The target is an HPt domain-containing protein from Betaproteobacteria: MSQAVFLSMAKAIDYLGDPSNAQQLLGTLESTLETEVPSIAAAIESQDFSHLQKIWHQLKGFAPVFCHDQLVAEIVQTETLCKRIQLQEEQSAALNASAQLLIHLQELLTEVKAQRAS

The starting binder is a nanobody (VHH): EVQLVESGGGLVQPGGSLRLSCAASGFTFSKYTMSWVRQAPGKGLEWVADIDFVDGDAYYVDSVKGRFTISRDNAKKSLYLQMNSLRAEDTAVYYCARGGSRWFAELLAVHRGQGTLVTVSS

The predicted pose of the binder on its target:
């Protein structure tokens, strides 16, 4: 039995109080990620840091509910990098962090789909 | 056990002001985005504002921008909503909620308080 790397069902169930509400969360999360993964990819390609920081803000709003702390910390750090760019070398760091986070969000989506299929 | 207790609602004339408060307990307040949502009579829940836990960035629904200000005090585990220039359409029960984001607005109802009624009437 493998454990999810990013998704924490224990946190989700604790927050929501019962498994039925946790399944509703997974459905909302799947739908949201399917919509937002392409949007994130486009914002990275266009180097739209204003858009990226808004996306990260939205994800940060609920990540503590359903993600292990390591992913929550990555979201917070990535948002900070996007918000506080002052030098050109900081643009590369923000883009690299955003690209890595996108990979992890795609993995999160895979975990959500697997949890829903169980 | 998570508890959220709203206060500060009341009857006010159009153009008036109110300040709502929310006392939180039972969770690590400083690790969560916090939200205000409202429910007008006969309508569903509407997300009003949220404030993040990192540096206090705040976001608002367009209809309240420039009139409402969300704030938090992590030391007091408290969330606030300053409402100025109130209008009849702001009449609703206002709820404090753990978590926030228009992405997850449908889930905000799970962990909210009992609410505080704001009535804006001549």
């Amino acid at each position: 039995m493998s454990q999810a790397v990013f998704l924490s069902m224990a946190k989700a169930i604790d927050y929501l109080g019962d498994p039925s509400n946790a399944q509703q969360l997974l459905g909302t999360l799947e739908s949201t990620l399917e919509t937002e993964v392409p949007s994130i990819a486009a914002a990275i390609e266009s180097q739209d840091f204003s858009h990226l920081q808004k996306i990260w803000h939205q994800l940060k709003g609920f990540a503590p509910v359903f993600c292990h702390d390591q992913l929550v910390a990555e979201i917070v750090q990535t948002e900070t990098l996007c918000k506080r760019i002052q030098l050109q070398e900081e643009q590369s760091a923000a883009l690299n962090a955003s690209a890595q986070l996108l990979i992890h969000l795609q993995e999160l989506l895979t975990e959500v789909k697997a949890q829903r299929a169980s | 056990e998570v508890q959220l207790v709203e206060s500060g609602g009341g009857l006010v004339q159009p153009g008036g002001s109110l300040r709502l408060s929310c006392a939180a307990s039972g969770f690590t307040f400083s690790k969560y985005t916090m939200s205000w949502v409202r429910q007008a009579p006969g309508k569903g829940l509407e997300w009003v504002a949220d404030i993040d836990f990192v540096d206090g960035d705040a976001y608002y629904v367009d209809s309240v921008k420039g009139r409402f200000t969300i704030s938090r005090d992590n030391a007091k585990k408290s969330l606030y909503l300053q409402m100025n220039s109130l209008r009849a359409e702001d009449t609703a029960v206002y709820y404090c909620a753990r978590g926030g984001s228009r992405w997850f607005a449908e889930l905000l109802a799970v962990h909210r308080g009992q609410g505080t009624l704001v009535t804006v009437s001549s």

The site is helical. The binder's CDR3 covers a largely hydrophobic surface around target L25, L29, F62 and F66, while CDR2 faces a more polar stretch containing target H57, K60 and K83. CDR1 rests on target G61 and P64. Numbering is sequential along each chain and follows no antibody scheme. Every structure and binding outcome here is computed, and none is measured. Each candidate is made from the current lead, initially the starting binder, and compared with it.

The first candidate carries D57->Q, at a CDR2 aspartate that forms a salt bridge with target K83. Predicted binding is essentially unchanged, and the mutation is not kept. The glutamine hydrogen-bonds to the same lysine, so a neutral polar partner appears sufficient.

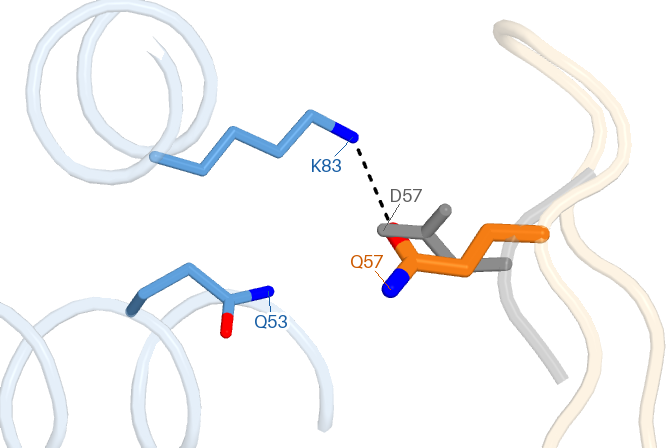
D57->Q near target Q53 and K83, with the old side chain gray, the new one orange and target residues blue. These views use one predicted model apiece and draw its polar contacts as dashes; some don't hold up in repeat predictions, and the text doesn't count them.

D50->Q and D52->Q together replace CDR2 aspartates that hydrogen-bond to target H57 and form a salt bridge with target K60, respectively. The calculation disfavors the pair. It yields no reliable pose, so new contacts cannot be read. Losing the charge pairing may contribute, but the two effects cannot be separated.

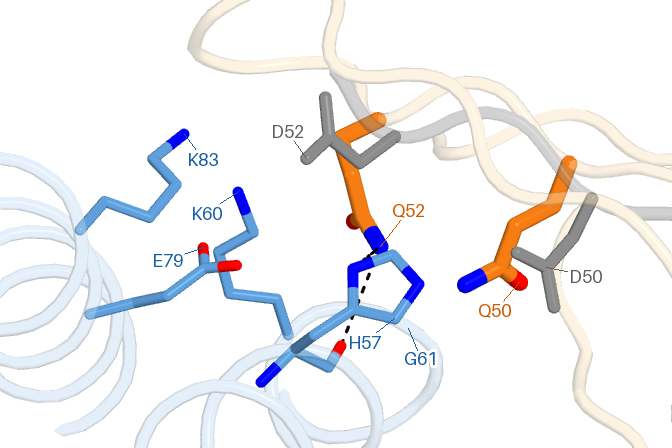
D52->Q and D50->Q with target H57, K60 and E79.

The next candidate combines D50->I, at the partner of target H57, with L107->N, at a CDR3 leucine lying against target Q24 and L25. Predicted binding is sharply reduced, and the binder cannot be placed with confidence. An isoleucine side chain cannot hydrogen-bond and asparagine offers little nonpolar surface, so either could be responsible.

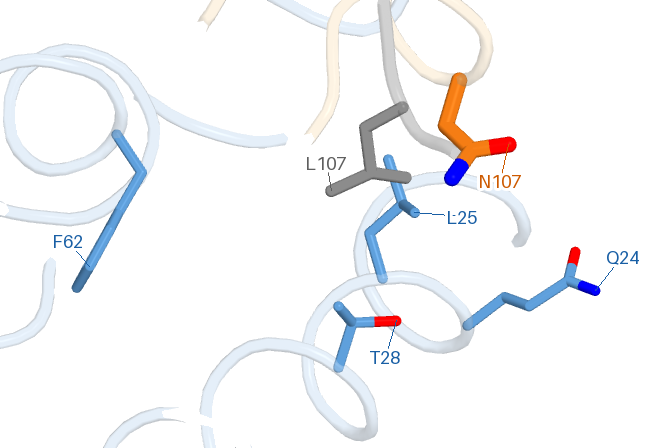
L107->N with target Q24, L25, T28 and F62.

R102->S changes a CDR3 residue whose backbone hydrogen-bonds to target Q58. It is predicted to be tolerated, without displacing the current lead. Serine keeps that bond and adds another to Q58, which suggests that the backbone matters more here than the side chain.

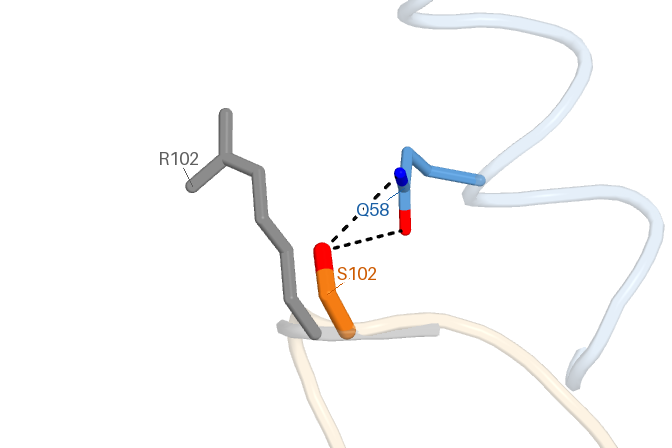
R102->S beside target Q58.

D52->R reverses the charge of the residue that pairs with target K60 and sits near target E79. The calculation strongly disfavors it and gives no dependable pose. A bulky cation probably conflicts with K60, outweighing any attraction to E79.

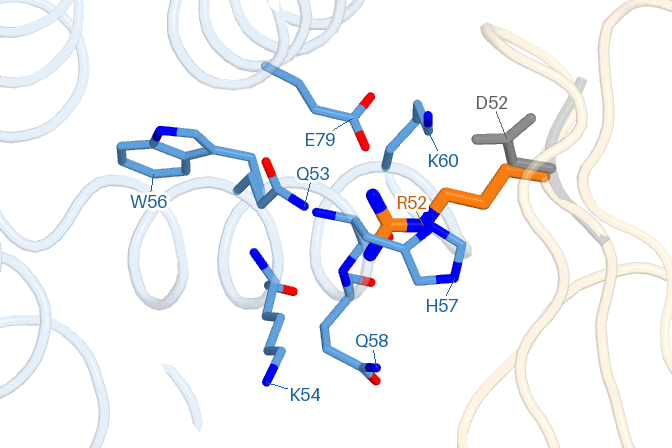
D52->R laid onto the earlier design's pose, with target H57, K60 and E79.

In CDR3, S101->Q lengthens a serine that hydrogen-bonds to both the backbone and side chain of target Q58. Predicted binding is reduced. The glutamine only grazes target Y15, and neighboring binder R102 loses its backbone bond to Q58. The longer side chain seems unable to reproduce serine's close-range geometry.

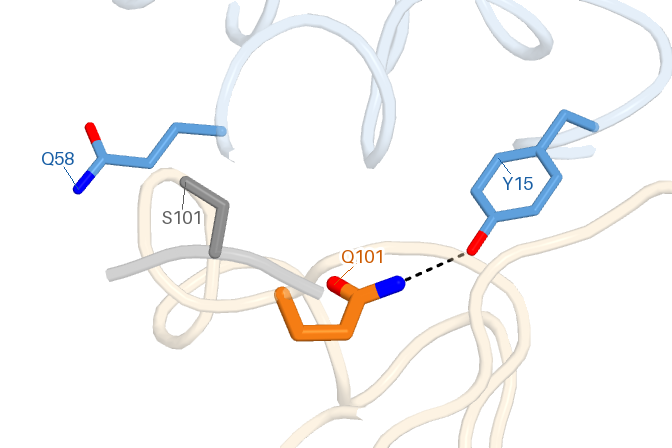
S101->Q with target Y15 and Q58.

Y32->T alters a CDR1 tyrosine resting on target P64, while F104->H alters a CDR3 ring seated among target T28, L29, F62 and F66. The combination is predicted to be damaging. Threonine makes no lasting contact, histidine retains only T28 and F62, and binder F53 loses its packing against target K60 and V76. A polar ring may suit this hydrophobic patch poorly, though neither mutation is tested alone.

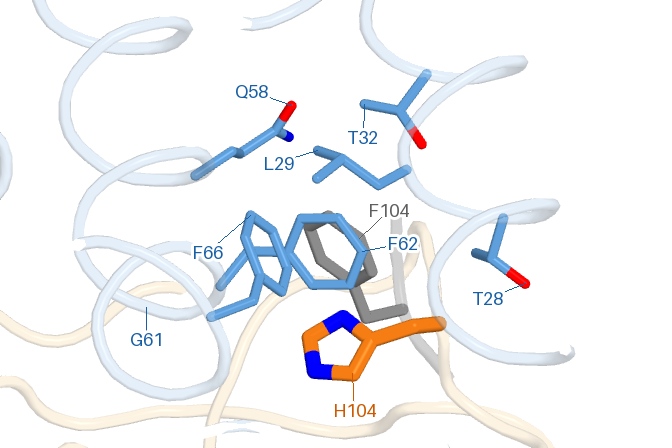
F104->H among target T28, L29, F62 and F66.

F53->W enlarges a CDR2 aromatic that lies against target K60 and V76. Predicted binding is improved, and this candidate becomes the current lead. Tryptophan keeps those contacts and extends to target P64 and V72, probably burying nonpolar surface that phenylalanine leaves uncovered.

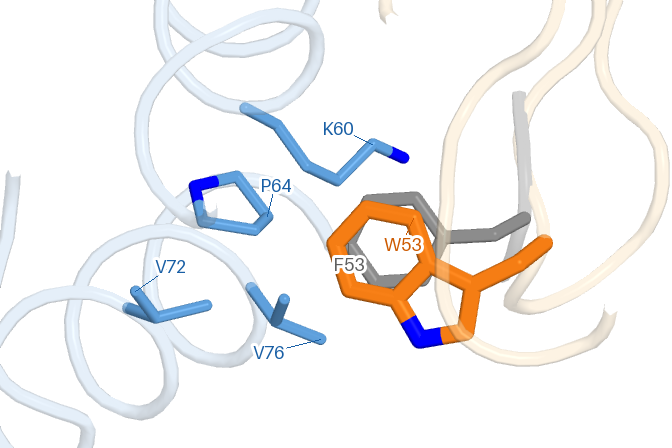
F53->W with target K60, P64, V72 and V76.

L108->A trims a CDR3 leucine that touches target F62. The calculation has no clear preference, so leucine stays. Alanine loses the contact, and binder L107 shifts from target Q24 and L25 to target V65. The original contact either contributes little or is offset by such rearrangements.

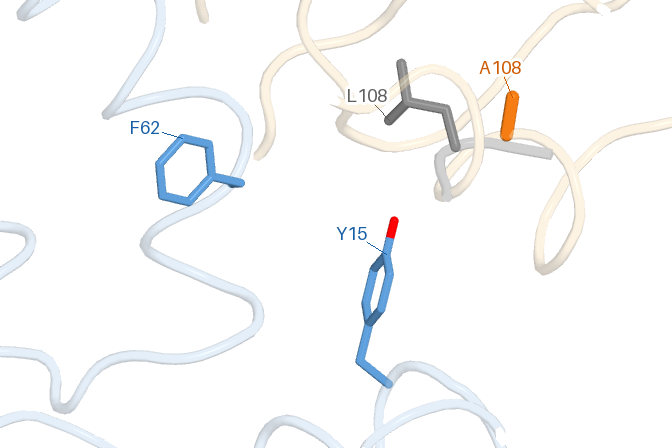
L108->A near target Y15 and F62.

L107->F places a ring where the leucine of the current lead meets target Q24, L25 and T28. The mutation is predicted to be advantageous and is carried forward. Phenylalanine also reaches target L16 and F62, and binder E106 gains a hydrogen bond to T28, although binder Y32 leaves target P64. Fuller coverage of the hydrophobic surface is the likely benefit.

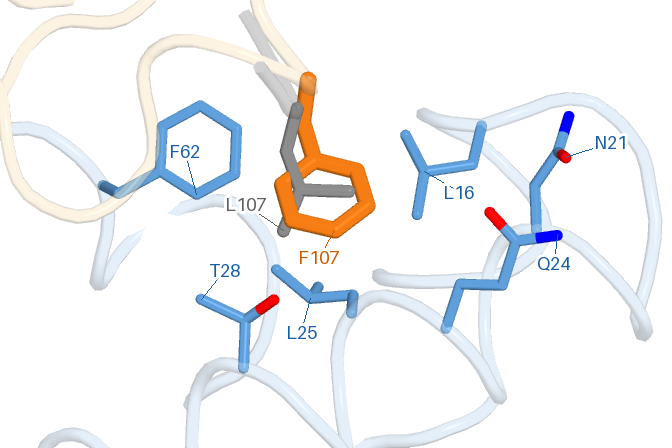
L107->F among target L16, Q24, L25, T28 and F62.

D50->S and Y59->S shorten two CDR2 residues: the aspartate that hydrogen-bonds to target H57, and a tyrosine lying across target K54 and H57. Predicted binding is greatly reduced. Binder S50 has no stable contact, and S59 only brushes the histidine. Stripping both polar and aromatic support from H57 plausibly explains the loss, with each mutation's share unknown.

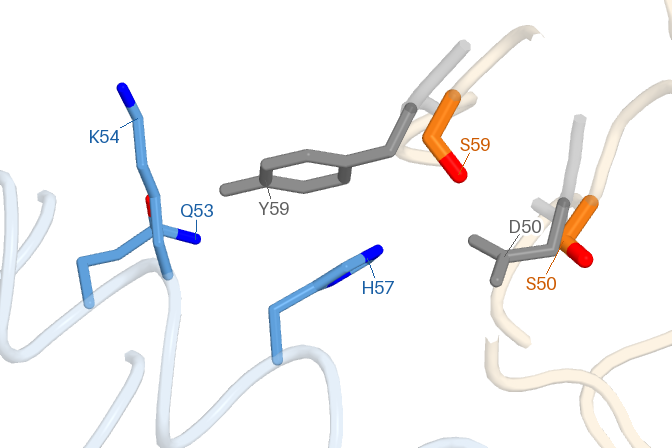
Y59->S and D50->S with target Q53, K54 and H57.

Another candidate combines T33->S, S101->F and F107->E. The original residues contact target G61, target Q58 and the target patch around L25 and F62, respectively. The set is strongly disfavored by the calculation. Binder S33 loses contact, F101 exchanges the Q58 hydrogen bonds for packing against target Y15, G61, F62 and V65, and E107 holds only L25 and a hydrogen bond to target T28. Lost bonds and a charge on nonpolar surface may both contribute, but no single mutation can be blamed.

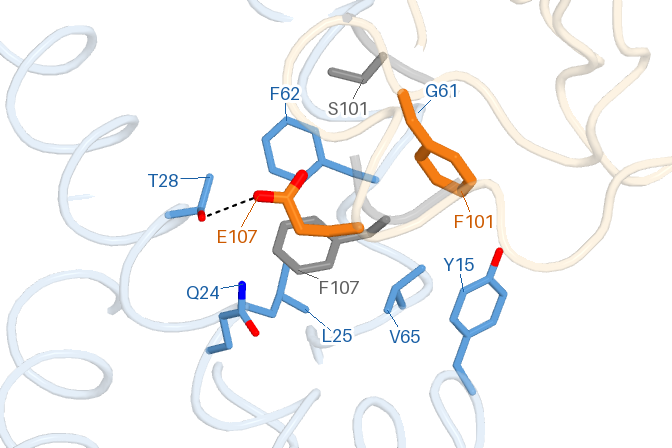
F107->E and S101->F with target Y15, L25, T28, F62 and V65.

A58->G removes the methyl group of a CDR2 residue that has no persistent target contact. Predicted binding is about the same, and the current lead stands. Glycine makes no contact either, and packing gained by binder Y32 and S101 brings no evident benefit.

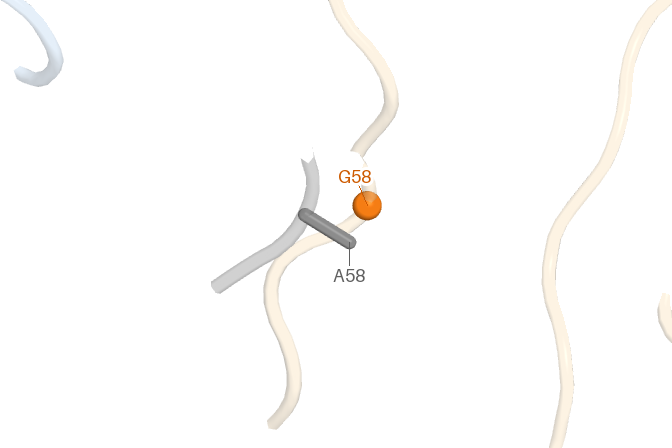
A58->G, with no target residue close enough to be drawn.

F107->Q replaces the ring that spans target L16, Q24, L25, T28 and F62. This is predicted to be damaging. Glutamine touches L25 and hydrogen-bonds to T28, while binder E106 loses its own bond to T28. A polar contact apparently cannot replace broad hydrophobic packing here.

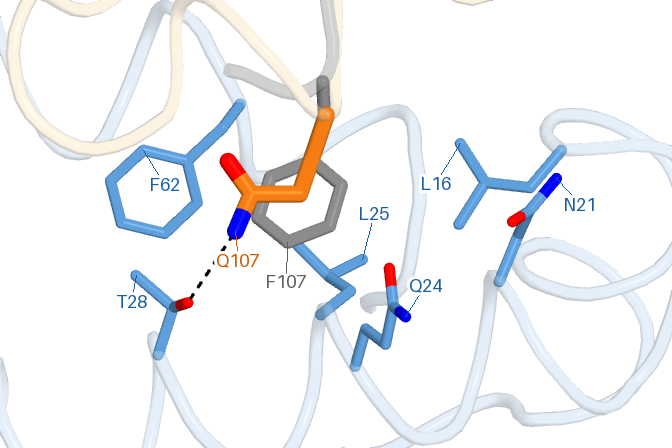
F107->Q among target L16, Q24, L25, T28 and F62.

R98->F and R102->E replace two CDR3 arginines, which lie against target Y15 and Q58, respectively, and bond to them through the binder's backbone. The calculation favors the pair, and both enter the current lead. The backbone bonds persist, F98 rests on Y15, and binder Y59 gains a hydrogen bond to target Q53. Aromatic packing or lower positive charge could help, but the contacts change too little to explain the gain or assign it.

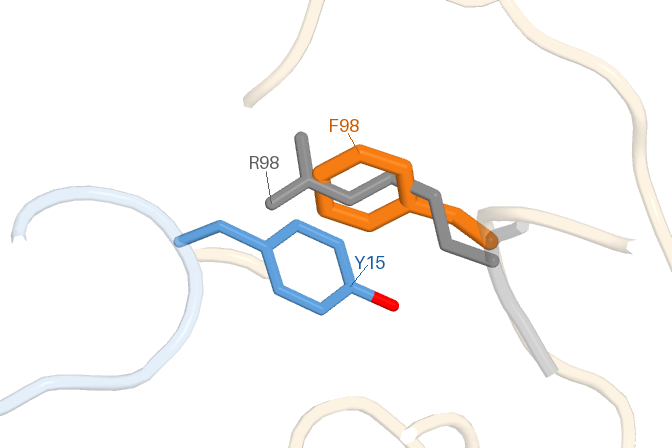
R98->F beside target Y15.

F104->L substitutes an aliphatic side chain for the ring now touching target L25, L29, F62 and F66. Predicted binding is reduced. Leucine reaches only target T28 and F62, and binder F107 and L108 also lose packing. Like histidine, it misses L29 and F66, suggesting that this position needs size as well as hydrophobicity.

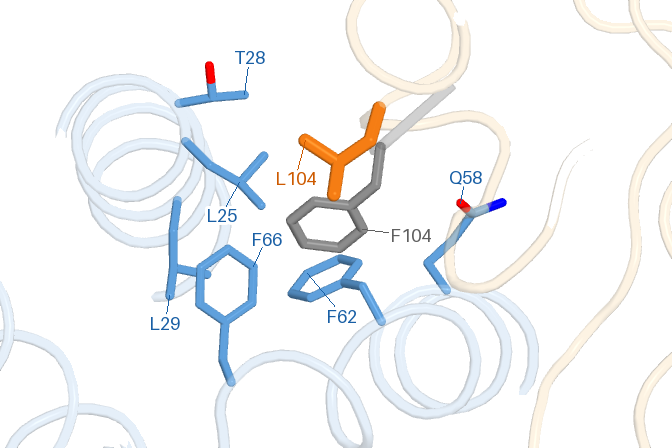
F104->L among target L25, T28, L29, F62 and F66.

A58->G, Y59->W and A105->L come together in one candidate. Neither alanine has a steady target contact, while the tyrosine leans on target H57 and hydrogen-bonds to target Q53. Predicted binding is improved, and all three are kept. Tryptophan gives up Q53, lies against target K54 and H57, and hydrogen-bonds to H57. Binder G58 and L105, the latter in CDR3, still make no stable contact. This makes W59 the most plausible contributor, although no candidate isolates it.

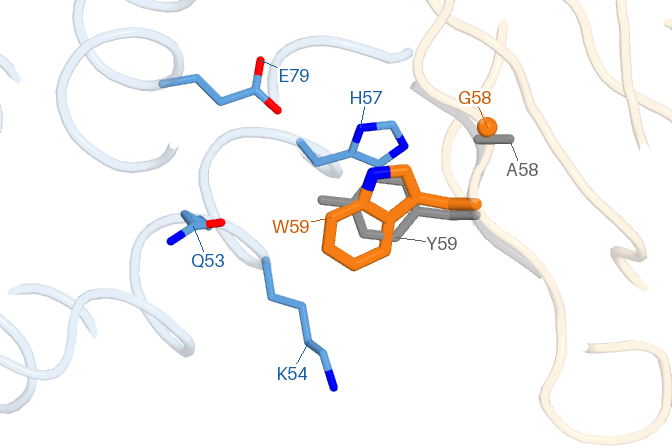
Y59->W and A58->G with target Q53, K54, H57 and E79.

That candidate is the best overall, with predicted binding greatly improved over the start and a confidently modelled interface. It carries F53->W, A58->G, Y59->W, R98->F, R102->E, A105->L and L107->F.

Its sequence is: EVQLVESGGGLVQPGGSLRLSCAASGFTFSKYTMSWVRQAPGKGLEWVADIDWVDGDGWYVDSVKGRFTISRDNAKKSLYLQMNSLRAEDTAVYYCAFGGSEWFLEFLAVHRGQGTLVTVSS

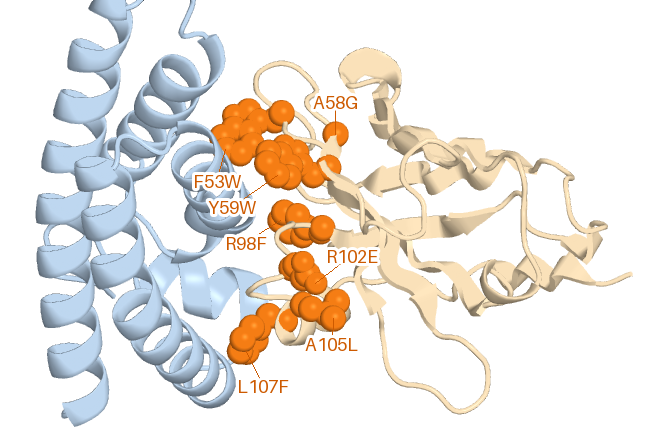
The final complex, with the target pale blue, the binder pale orange and side chains that differ from the start as orange spheres.

For this target, the predictions favor large aromatic side chains supported by a few well-placed polar ones. In CDR3, phenylalanines at binder 104 and 107 cover the hydrophobic surface around target L25 and F62, and smaller or polar replacements fare worse. Binder W103 packs extensively beside them but is never varied. In CDR2, tryptophan is favored at 53, where it reaches target P64 and V72, and probably at 59, against target H57.

The polar residues to preserve are binder S101, a small hydrogen-bonding partner for target Q58, and binder D52, an acid facing target K60. Binder D50 also looks worth keeping, though it is only changed alongside other residues. Binder F98 and E102 are favored as a pair, while positions 57, 58, 102 and 108 tolerate the single mutations tried. The predictions argue against a positive charge at binder 52, a bulky residue at 101, a polar one at 107, and shrinking 50 and 59 together.